# Side-chain substitutions in an antibody Fv modelled against Cas2

The site considered here on the bacterial CRISPR-associated endonuclease Cas2 poses a problem of mixed chemistry. One helix is rich in lysine and arginine, another mixes leucines with polar residues, and the adjoining loops present a methionine and acidic side chains. A binder has to cover nonpolar surface while compensating any charged group that it strips of water.

Target sequence: MLVLITYDVQTSSMGGTKRLRKVAKACQNYGQRVQNSVFECIVDSTQLTSLKLELTSLIDEEKDSLRIYRLGNNYKTKVEHIGAKPSIDLEDPLIF

Starting antibody Fv: VH: QITLKESGPTLVKPTQTLTLTCTVSGFSLTDDAVHWIRQPPGKALEWLGVIYHNGQKRYNAAFMSRLTITKDNSKNQVVLTMNNMDPVDTATYYCAREKMRLHVLDYWGQGTLVTVSS VL: DIQMTQSPSSLSASVGDRVTITCKASQDIYDDLAWYQQKPGKAPKLLIYDASNRFTGVPDRFSGSGYGTDFTFTISSLQPEDIATYFCQQDEDLPYTFGQGTKLEIK

Predicted complex (target, then binder):
Amino acid sequence: MLVLITYDVQTSSMGGTKRLRKVAKACQNYGQRVQNSVFECIVDSTQLTSLKLELTSLIDEEKDSLRIYRLGNNYKTKVEHIGAKPSIDLEDPLIF
Amino acid sequence: QITLKESGPTLVKPTQTLTLTCTVSGFSLTDDAVHWIRQPPGKALEWLGVIYHNGQKRYNAAFMSRLTITKDNSKNQVVLTMNNMDPVDTATYYCAREKMRLHVLDYWGQGTLVTVSS
Amino acid sequence: DIQMTQSPSSLSASVGDRVTITCKASQDIYDDLAWYQQKPGKAPKLLIYDASNRFTGVPDRFSGSGYGTDFTFTISSLQPEDIATYFCQQDEDLPYTFGQGTKLEIK
């Protein structure tokens, strides 16, 4: 199934830049970055459970947020892209 | 004050199972992760595995087949179990806290030397 | 696995000297590097995290720098209580991996 993962990591907080990199790396194992803090991941239910547990272990639940949208198996008609795709690579996070 | 203390047997025979307990104080196992690391005599430290605040576990692939980490949040205890011990597993075993906000091993136990010999 | 190569393996210096230890990662670890002090029979103590940040209560004579693969740990003015083994650790990826350590002695 396609799952959309969006996250907001408070990078100004202590350890925030490291948390941002670790969250992105975990998502990258299952999918592609489609926007700065947005991944499209292809997972089965077991993989989704594991990914959710991993992401929860990486964020600070008091400062960060995570949203998971389950788009299902017939997702190709549910996604529309408009405009340019500015490249922000997962291997080169916005933080120096 | 934050403390971690390893306890368990100091001498184990080959093929036996090692069980070590890390007792923690000054923080909650529902907030932070605990890692196990060992140091063979005269060698670099080796990371064994982790149990996170939410109960997720990760193991070093080199030890995964014989390694189990569990915890009891109410008893402030993290337990390492390692099957089929061999003389090469002789090492000082440490537990250490990862502060989830920083992802840093900030406090370590004093370690316990485990000798594996016939 | 990310290999951490630390040098030198041992070092002798006088009180007041500047001491430098290096650590090299086999791949880009950004600034995900920590430095520890360990005295014989004692727990390791965190000194530096994220390559350059001093941990709470660590004297300012201890510092770290680096990004990517090459990292440096410095004691600006060696004190008698600094006799220990120092080692680096990467926390970019699991398994966490460690340098072999540098044994620091006073002349």
């Amino acid at each position: 199934m396609l799952v959309l993962i969006t996250y907001d990591v408070q990078t100004s907080s202590m350890g925030g830049t490291k948390r941002l990199r670790k969250v992105a790396k975990a998502c990258q194992n299952y999918g592609q970055r489609v926007q700065n803090s947005v991944f499209e991941c292809i997972v089965d239910s077991t993989q989704l459970t594991s990914l959710k547990l991993e992401l929860t272990s990486l964020i600070d639940e008091e400062k960060d947020s995570l949203r998971i949208y389950r788009l299902g198996n017939n997702y190709k008609t549910k996604v529309e892209h408009i405009g340019a795709k500015p490249s922000i690579d997962l291997e080169d996070p916005l933080i120096f | 004050q934050i403390t971690l203390k390893e306890s368990g047997p100091t001498l184990v025979k080959p093929t036996q199972t090692l069980t070590l307990t890390c007792t923690v104080s000054g923080f909650s196992l529902t907030d932070d992760a605990v890692h196990w690391i060992r140091q063979p005599p005269g060698k670099a430290l080796e990371w064994l595995g982790v149990i996170y605040h939410n109960g997720q576990k990760r193991y070093n692939a080199a030890f995964m087949s014989r390694l189990t980490i569990t915890k009891d949040n109410s008893k402030n205890q993290v337990v390492l179990t390692m099957n089929n011990m061999d003389p090469v597993d002789t090492a000082t075993y440490y537990c250490a806290r990862e502060k989830m906000r920083l992802h840093v091993l900030d406090y370590w136990g004093q370690g316990t030397l485990v000798t594996v010999s016939s | 696995d990310i290999q951490m190569t630390q040098s030198p393996s041992s070092l002798s210096a006088s009180v007041g000297d500047r001491v430098t230890i290096t650590c090299k990662a086999s791949q880009d670890i950004y600034d995900d590097l920590a430095w520890y002090q360990q005295k014989p029979g004692k727990a390791p103590k965190l000194l530096i995290y994220d390559a350059s940040n001093r941990f709470t209560g660590v004297p300012d004579r201890f510092s770290g720098s680096g990004y990517g693969t090459d990292f440096t740990f410095t004691i600006s003015s060696l004190q008698p209580e600094d006799i220990a083994t120092y080692f680096c650790q990467q926390d970019e990826d699991l398994p966490y991996t460690f340098g072999q350590g540098t044994k620091l002695e006073i002349k």

All structures and binding outcomes described here come from computation, and none from experiment. Antibody residues are labelled heavy or light and numbered sequentially along each chain, without a standard antibody scheme. Each variant is compared with the template, meaning the best design up to that point.

## Light CDR1 and heavy CDR2

Against Cas2, the light Y30E variant is predicted to perform worse than the template, here the starting Fv. The substitution trades an aromatic ring in CDR1 for a carboxylate. Neither Fv can be placed reliably on the target, so contacts cannot explain the decline. Light Y30 stays.

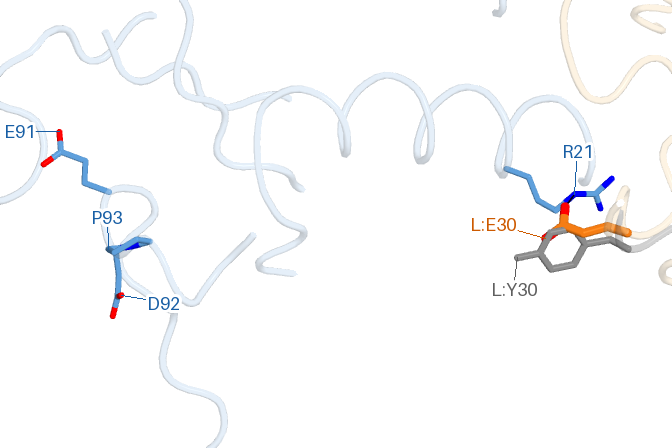
Light Y30E with target R21, E91, D92 and P93, showing the old side chain in gray, the new one in orange and target residues in blue. Only one of the repeated predictions is pictured each time, with dashes for its possible hydrogen bonds; the text follows the consensus of the predictions, so the two can differ.

If the Fv is given heavy R58H, it is expected to bind the target less well. Histidine is shorter than arginine and mostly uncharged at neutral pH, but the binding geometry is uncertain with either residue at this CDR2 position, leaving the cause open. The template keeps heavy R58.

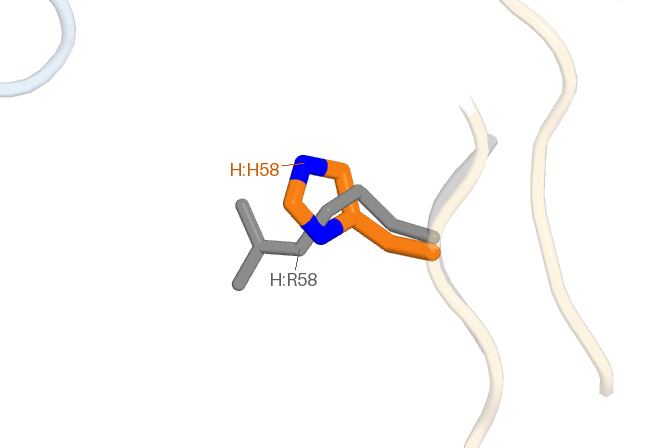
Heavy R58H, with the old binder laid onto the new pose and no target residue close enough to draw.

## Heavy CDR3 and CDR2

Once heavy H103F is in the sequence, predicted affinity is higher. The histidine form has no dependable placement, whereas the phenylalanine in CDR3 settles against target K18, R19, K22 and L58, touching both helices. Lysine and arginine carry their charges at the ends of hydrocarbon stems. Together with the leucine, these stems plausibly make a nonpolar seat that suits a phenyl ring better than a polar imidazole. This variant becomes the template.

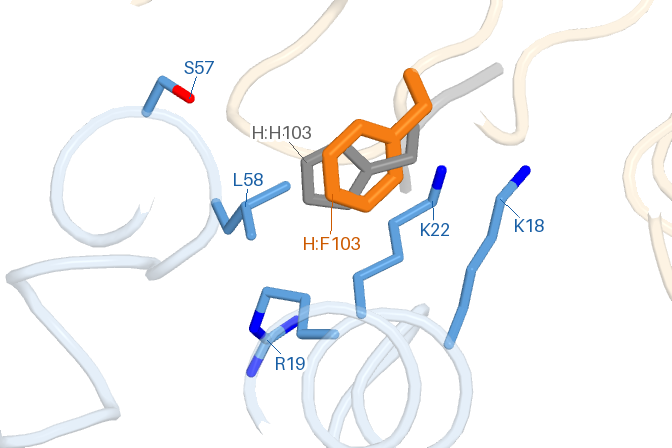
Heavy H103F with target K18, R19, K22, S57 and L58.

Heavy H53M leaves computed affinity about where it is. The CDR2 histidine forms a hydrogen bond with target E61, while methionine finds no lasting partner, and heavy M100 also loses its contact with target D60. The hydrogen bond may therefore add little net stability, as is common where water can take a partner's place. The substitution is not adopted.

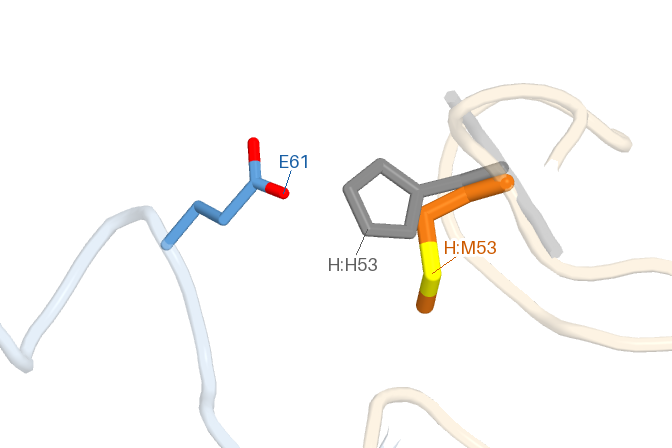
Heavy H53M with target E61.

The heavy R101G form of the Fv is modelled to grip the target more tightly. The CDR3 arginine donates hydrogen bonds to the backbone of target T56, S57 and I59 and lies against S57, I59 and D60. Glycine only grazes target G15, R19, L58, I59 and D60. Elsewhere, light Y49 gains contact with target M14, while heavy Q56 loses its hydrogen bonds to target T56 and the L53 backbone, along with its packing against S57.

The lost contacts make this a hard result to explain directly. Removing a bulky cation near a basic helix may ease crowding or repulsion, or glycine may let the loop take a more suitable shape. Heavy R101G is carried forward with H103F.

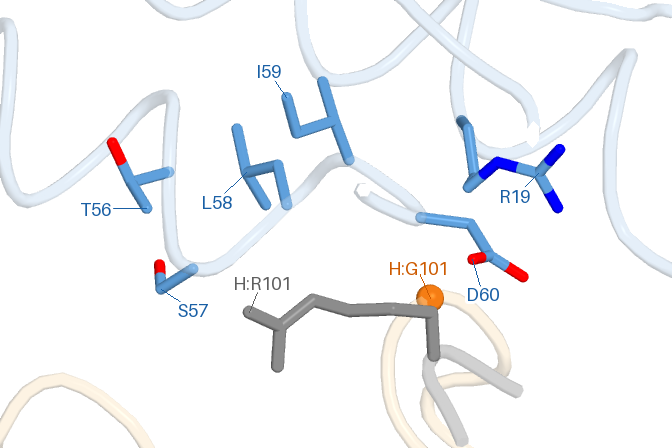
Heavy R101G with target R19, T56, S57, L58, I59 and D60.

## Charged positions in light CDR1 and heavy CDR2

In the predictions, the light D31A variant performs on par with the template. The aspartate makes only glancing contact with target R21, and alanine has no persistent contact at all. Although the original charges are complementary, so marginal an interaction appears to cost little when removed. Light D31 is retained.

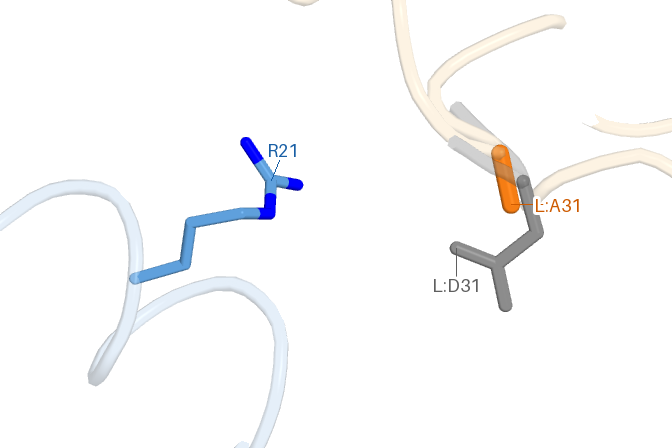
Light D31A with target R21.

Given heavy R58K, the Fv is expected to bind much as before. Arginine has no consistent target partner in this template, whereas lysine forms a salt bridge with target E54. The substitution conserves charge, and the new ion pair may return little more than it costs to desolvate and order the side chains. Heavy R58 remains.

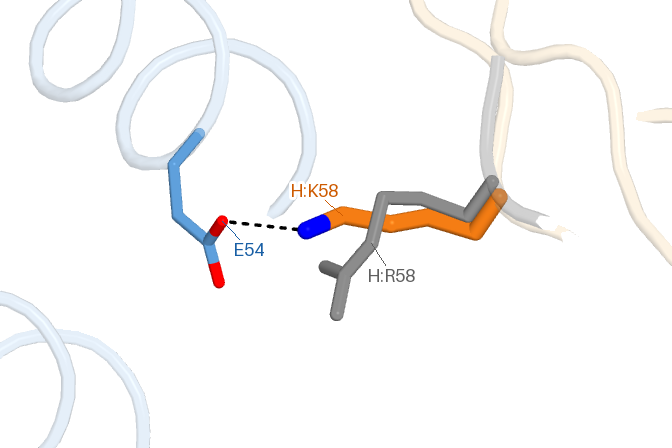
Heavy R58K with target E54.

With light D32W in the sequence, predicted affinity is far lower. The aspartate rests against target K18 and forms salt bridges with K18 and R21, but the tryptophan variant no longer docks in a reliable orientation. A small anion suits this cluster of cations, and a large neutral indole probably both removes the attraction and crowds the helix. The variant does not separate these effects, and it is discarded.

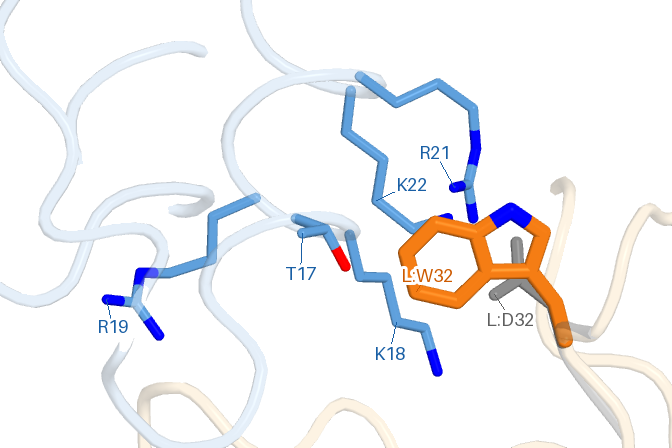
Light D32W, laid onto the earlier design's pose, with target T17, K18, R19, R21 and K22.

## The heavy CDR2 turn

Heavy H53K weakens computed affinity for the target. The histidine's hydrogen bond to target E61 gives way to a faint contact between lysine and the same glutamate. Because methionine also loses that bond without penalty, its loss alone is an unlikely cause. Lysine may instead bring a full positive charge to a spot where it is poorly paired, despite the nearby acid. Heavy H53 stays.

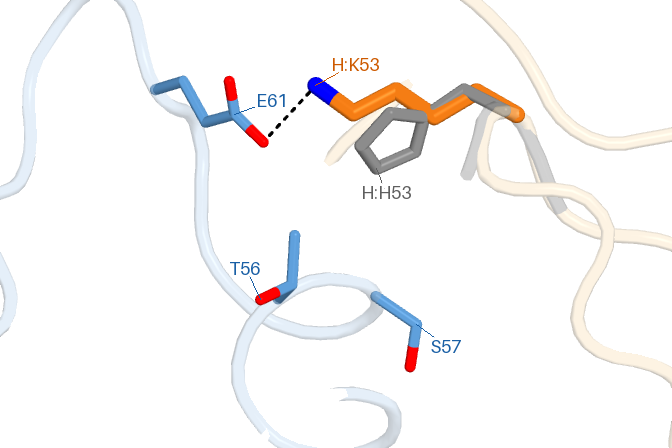
Heavy H53K with target T56, S57 and E61.

The heavy N54P form is predicted to hold the target far less tightly. Asparagine only brushes target L53 and T56, yet with proline the whole complex becomes uncertain. So large an effect from so light a contact suggests a backbone problem. Proline restricts backbone rotation and lacks an amide hydrogen, either of which could distort the loop. The template keeps heavy N54.

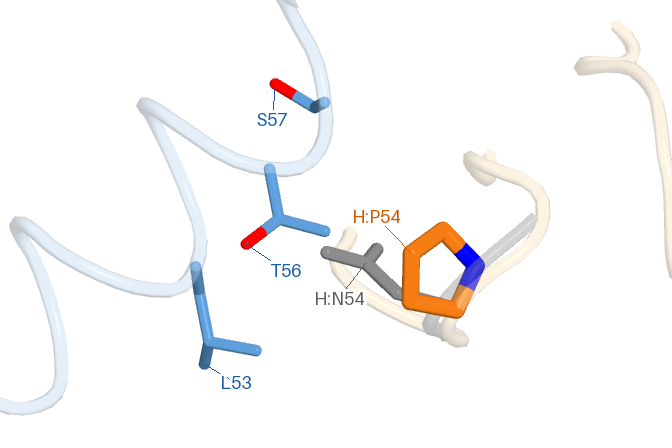
Heavy N54P, laid onto the earlier design's pose, with target L53, T56 and S57.

## The surfaces around target M14 and L53

Against the target, the heavy L102A variant is computed to perform about as well as the template. Both leucine and alanine contact target M14 from CDR3, but the surroundings shift. Heavy V104 gains contact with M14, and heavy Q56 gains a hydrogen bond to target S57. A backbone hydrogen bond from light D91 moves from target K22 to K18, while light D32 and D50 lose their salt bridges to K18. These changes may offset one another, and the leucine's full bulk seems dispensable. The substitution is not kept.

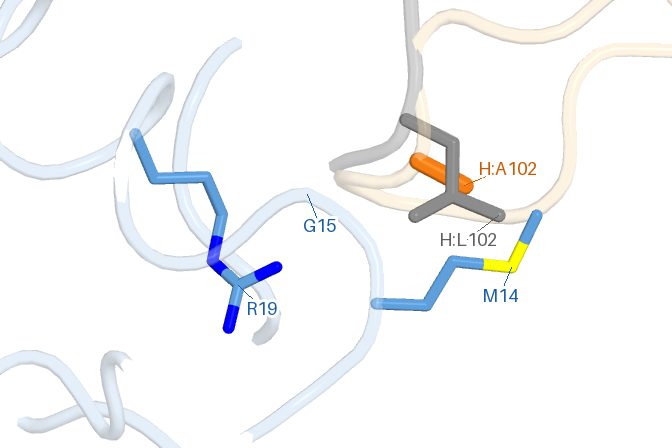
Heavy L102A with target M14, G15 and R19.

If the Fv receives heavy Q56Y, it is predicted to bind better. Glutamine at this CDR2 position lies against target L53, whereas tyrosine covers both L53 and E54. A broad, rigid ring probably fits the leucine and the glutamate's methylene groups better than a flexible amide does. Light D93 also gains a salt bridge with target K25, so part of the benefit may arise across the interface. Heavy Q56Y joins the template.

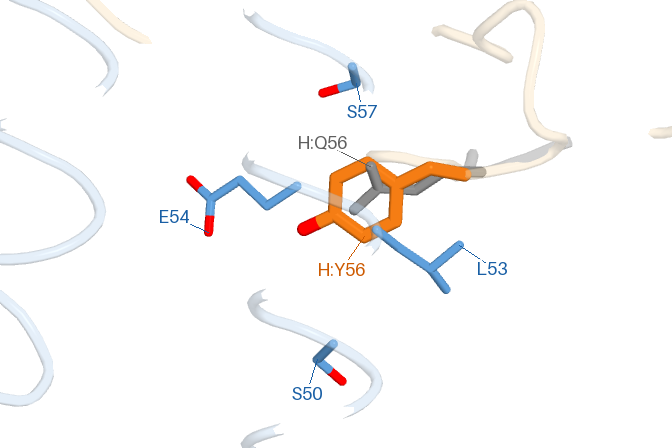
Heavy Q56Y with target S50, L53, E54 and S57.

Once heavy L102E is introduced, modelled affinity is essentially unchanged. Glutamate keeps the leucine's contact with target M14, heavy Y56 gains contact with target S57, and the heavy G101 backbone forms a hydrogen bond with target R19. Since leucine, alanine and glutamate all reach M14, a little aliphatic surface may be all that this position needs. Heavy L102 remains.

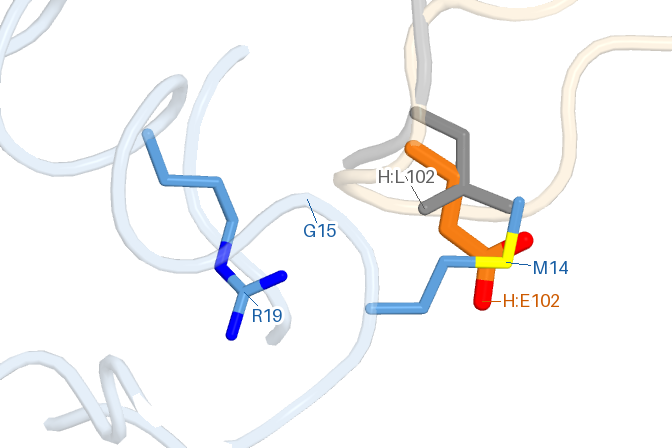
Heavy L102E with target M14, G15 and R19.

Heavy Y56S lowers predicted affinity for the target. Where tyrosine spans target L53 and E54, the short serine scarcely reaches L53. Tyrosine thus outranks both glutamine and serine, which suggests that coverage of this helical surface matters and that a hydroxyl group on a short side chain cannot stand in for it. Heavy Y56 is retained.

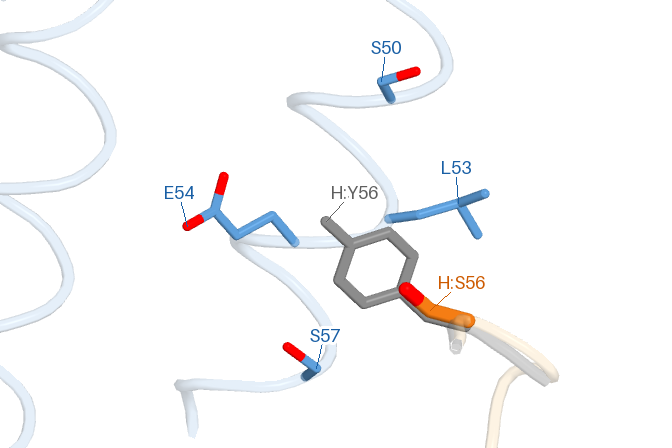
Heavy Y56S with target S50, L53, E54 and S57.

## The target's acidic loop and basic helix

The heavy M100H form is expected to grip the target less tightly. The CDR3 methionine lies along target D60 and E61. Histidine instead sits against target S57 and forms hydrogen bonds with the backbone of S57 and I59, while heavy H53 loses its bond to E61. The flexible methionine may follow the acidic loop more closely than a rigid polar ring can, and the new hydrogen bonds apparently do not compensate. Heavy M100 stays.

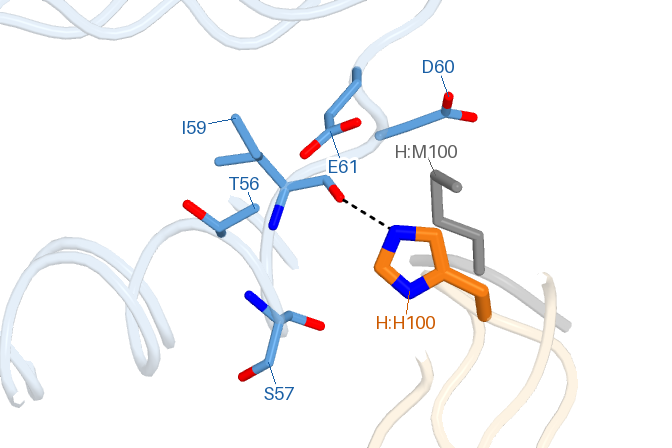
Heavy M100H with target T56, S57, I59, D60 and E61.

Against Cas2, the light D93W variant is predicted to fare worse than the template. The CDR3 aspartate forms a salt bridge with target K25, whereas tryptophan merely leans on that lysine. Heavy Y56 gains contact with target S57 and heavy G101 gains a backbone hydrogen bond to target R19, but the same additions accompany heavy L102E without net benefit. Lost charge pairing is the likeliest explanation, and light D93 is kept.

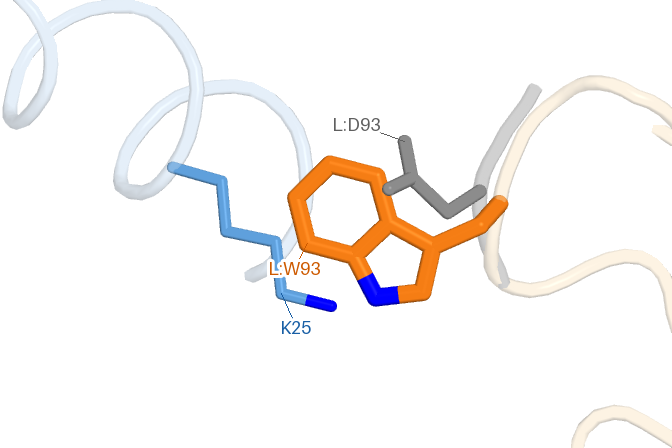
Light D93W with target K25.

## The assembled interface

The best design overall carries heavy Q56Y+R101G+H103F and an unchanged light chain. Its predicted binding is far better than that of the starting Fv, although the interface is modelled with only moderate confidence.

Final antibody Fv: VH: QITLKESGPTLVKPTQTLTLTCTVSGFSLTDDAVHWIRQPPGKALEWLGVIYHNGYKRYNAAFMSRLTITKDNSKNQVVLTMNNMDPVDTATYYCAREKMGLFVLDYWGQGTLVTVSS VL: DIQMTQSPSSLSASVGDRVTITCKASQDIYDDLAWYQQKPGKAPKLLIYDASNRFTGVPDRFSGSGYGTDFTFTISSLQPEDIATYFCQQDEDLPYTFGQGTKLEIK

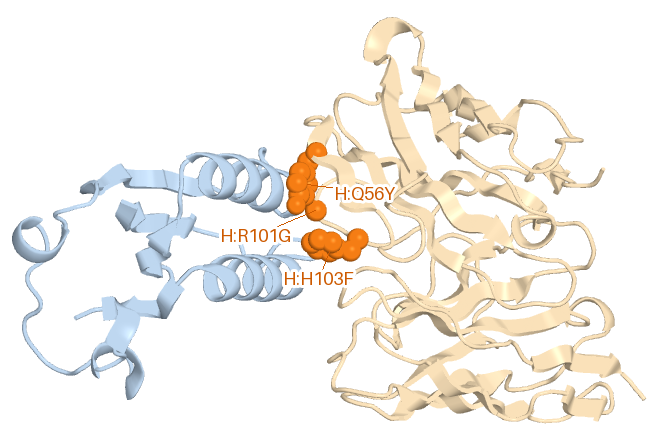
The whole final complex, with the target in pale blue, the binder in pale orange and the side chains that differ from the start as orange spheres.

Along the target's basic helix, the predictions favor acidic partners from the light chain. In the final model, light D32, D50 and D91 pair with target K18, light D31 and D32 with R21, and light E92 and D93 with K25. Light Y30 lies against target R21, and the framework residue light Y49 against M14. Light D50, D91 and E92 are not varied, so their roles rest on the structure alone, and light D31 accepts alanine in an earlier template where its contact is marginal.

On the heavy chain, the predictions favor phenylalanine at 103, between target L58 and the stems of the basic residues, and tyrosine at 56, across target L53 and E54. They prefer glycine to arginine at 101, and methionine to histidine at 100 beside the acidic loop. Heavy 102 tolerates alanine or glutamate, heavy 53 methionine, and heavy 58 lysine, with the retained arginine there pairing with target E54 in the final model.

The changes that the predictions most strongly disfavor are tryptophan at light 32 and proline at heavy 54. They also argue against tryptophan at light 93, lysine at heavy 53 and serine at heavy 56, and, in the poorly placed starting Fv, glutamate at light 30 and histidine at heavy 58. As modelled, this site favors carboxylates facing its cationic tips, aromatic rings over its exposed hydrocarbon, and a heavy CDR3 with minimal bulk at position 101.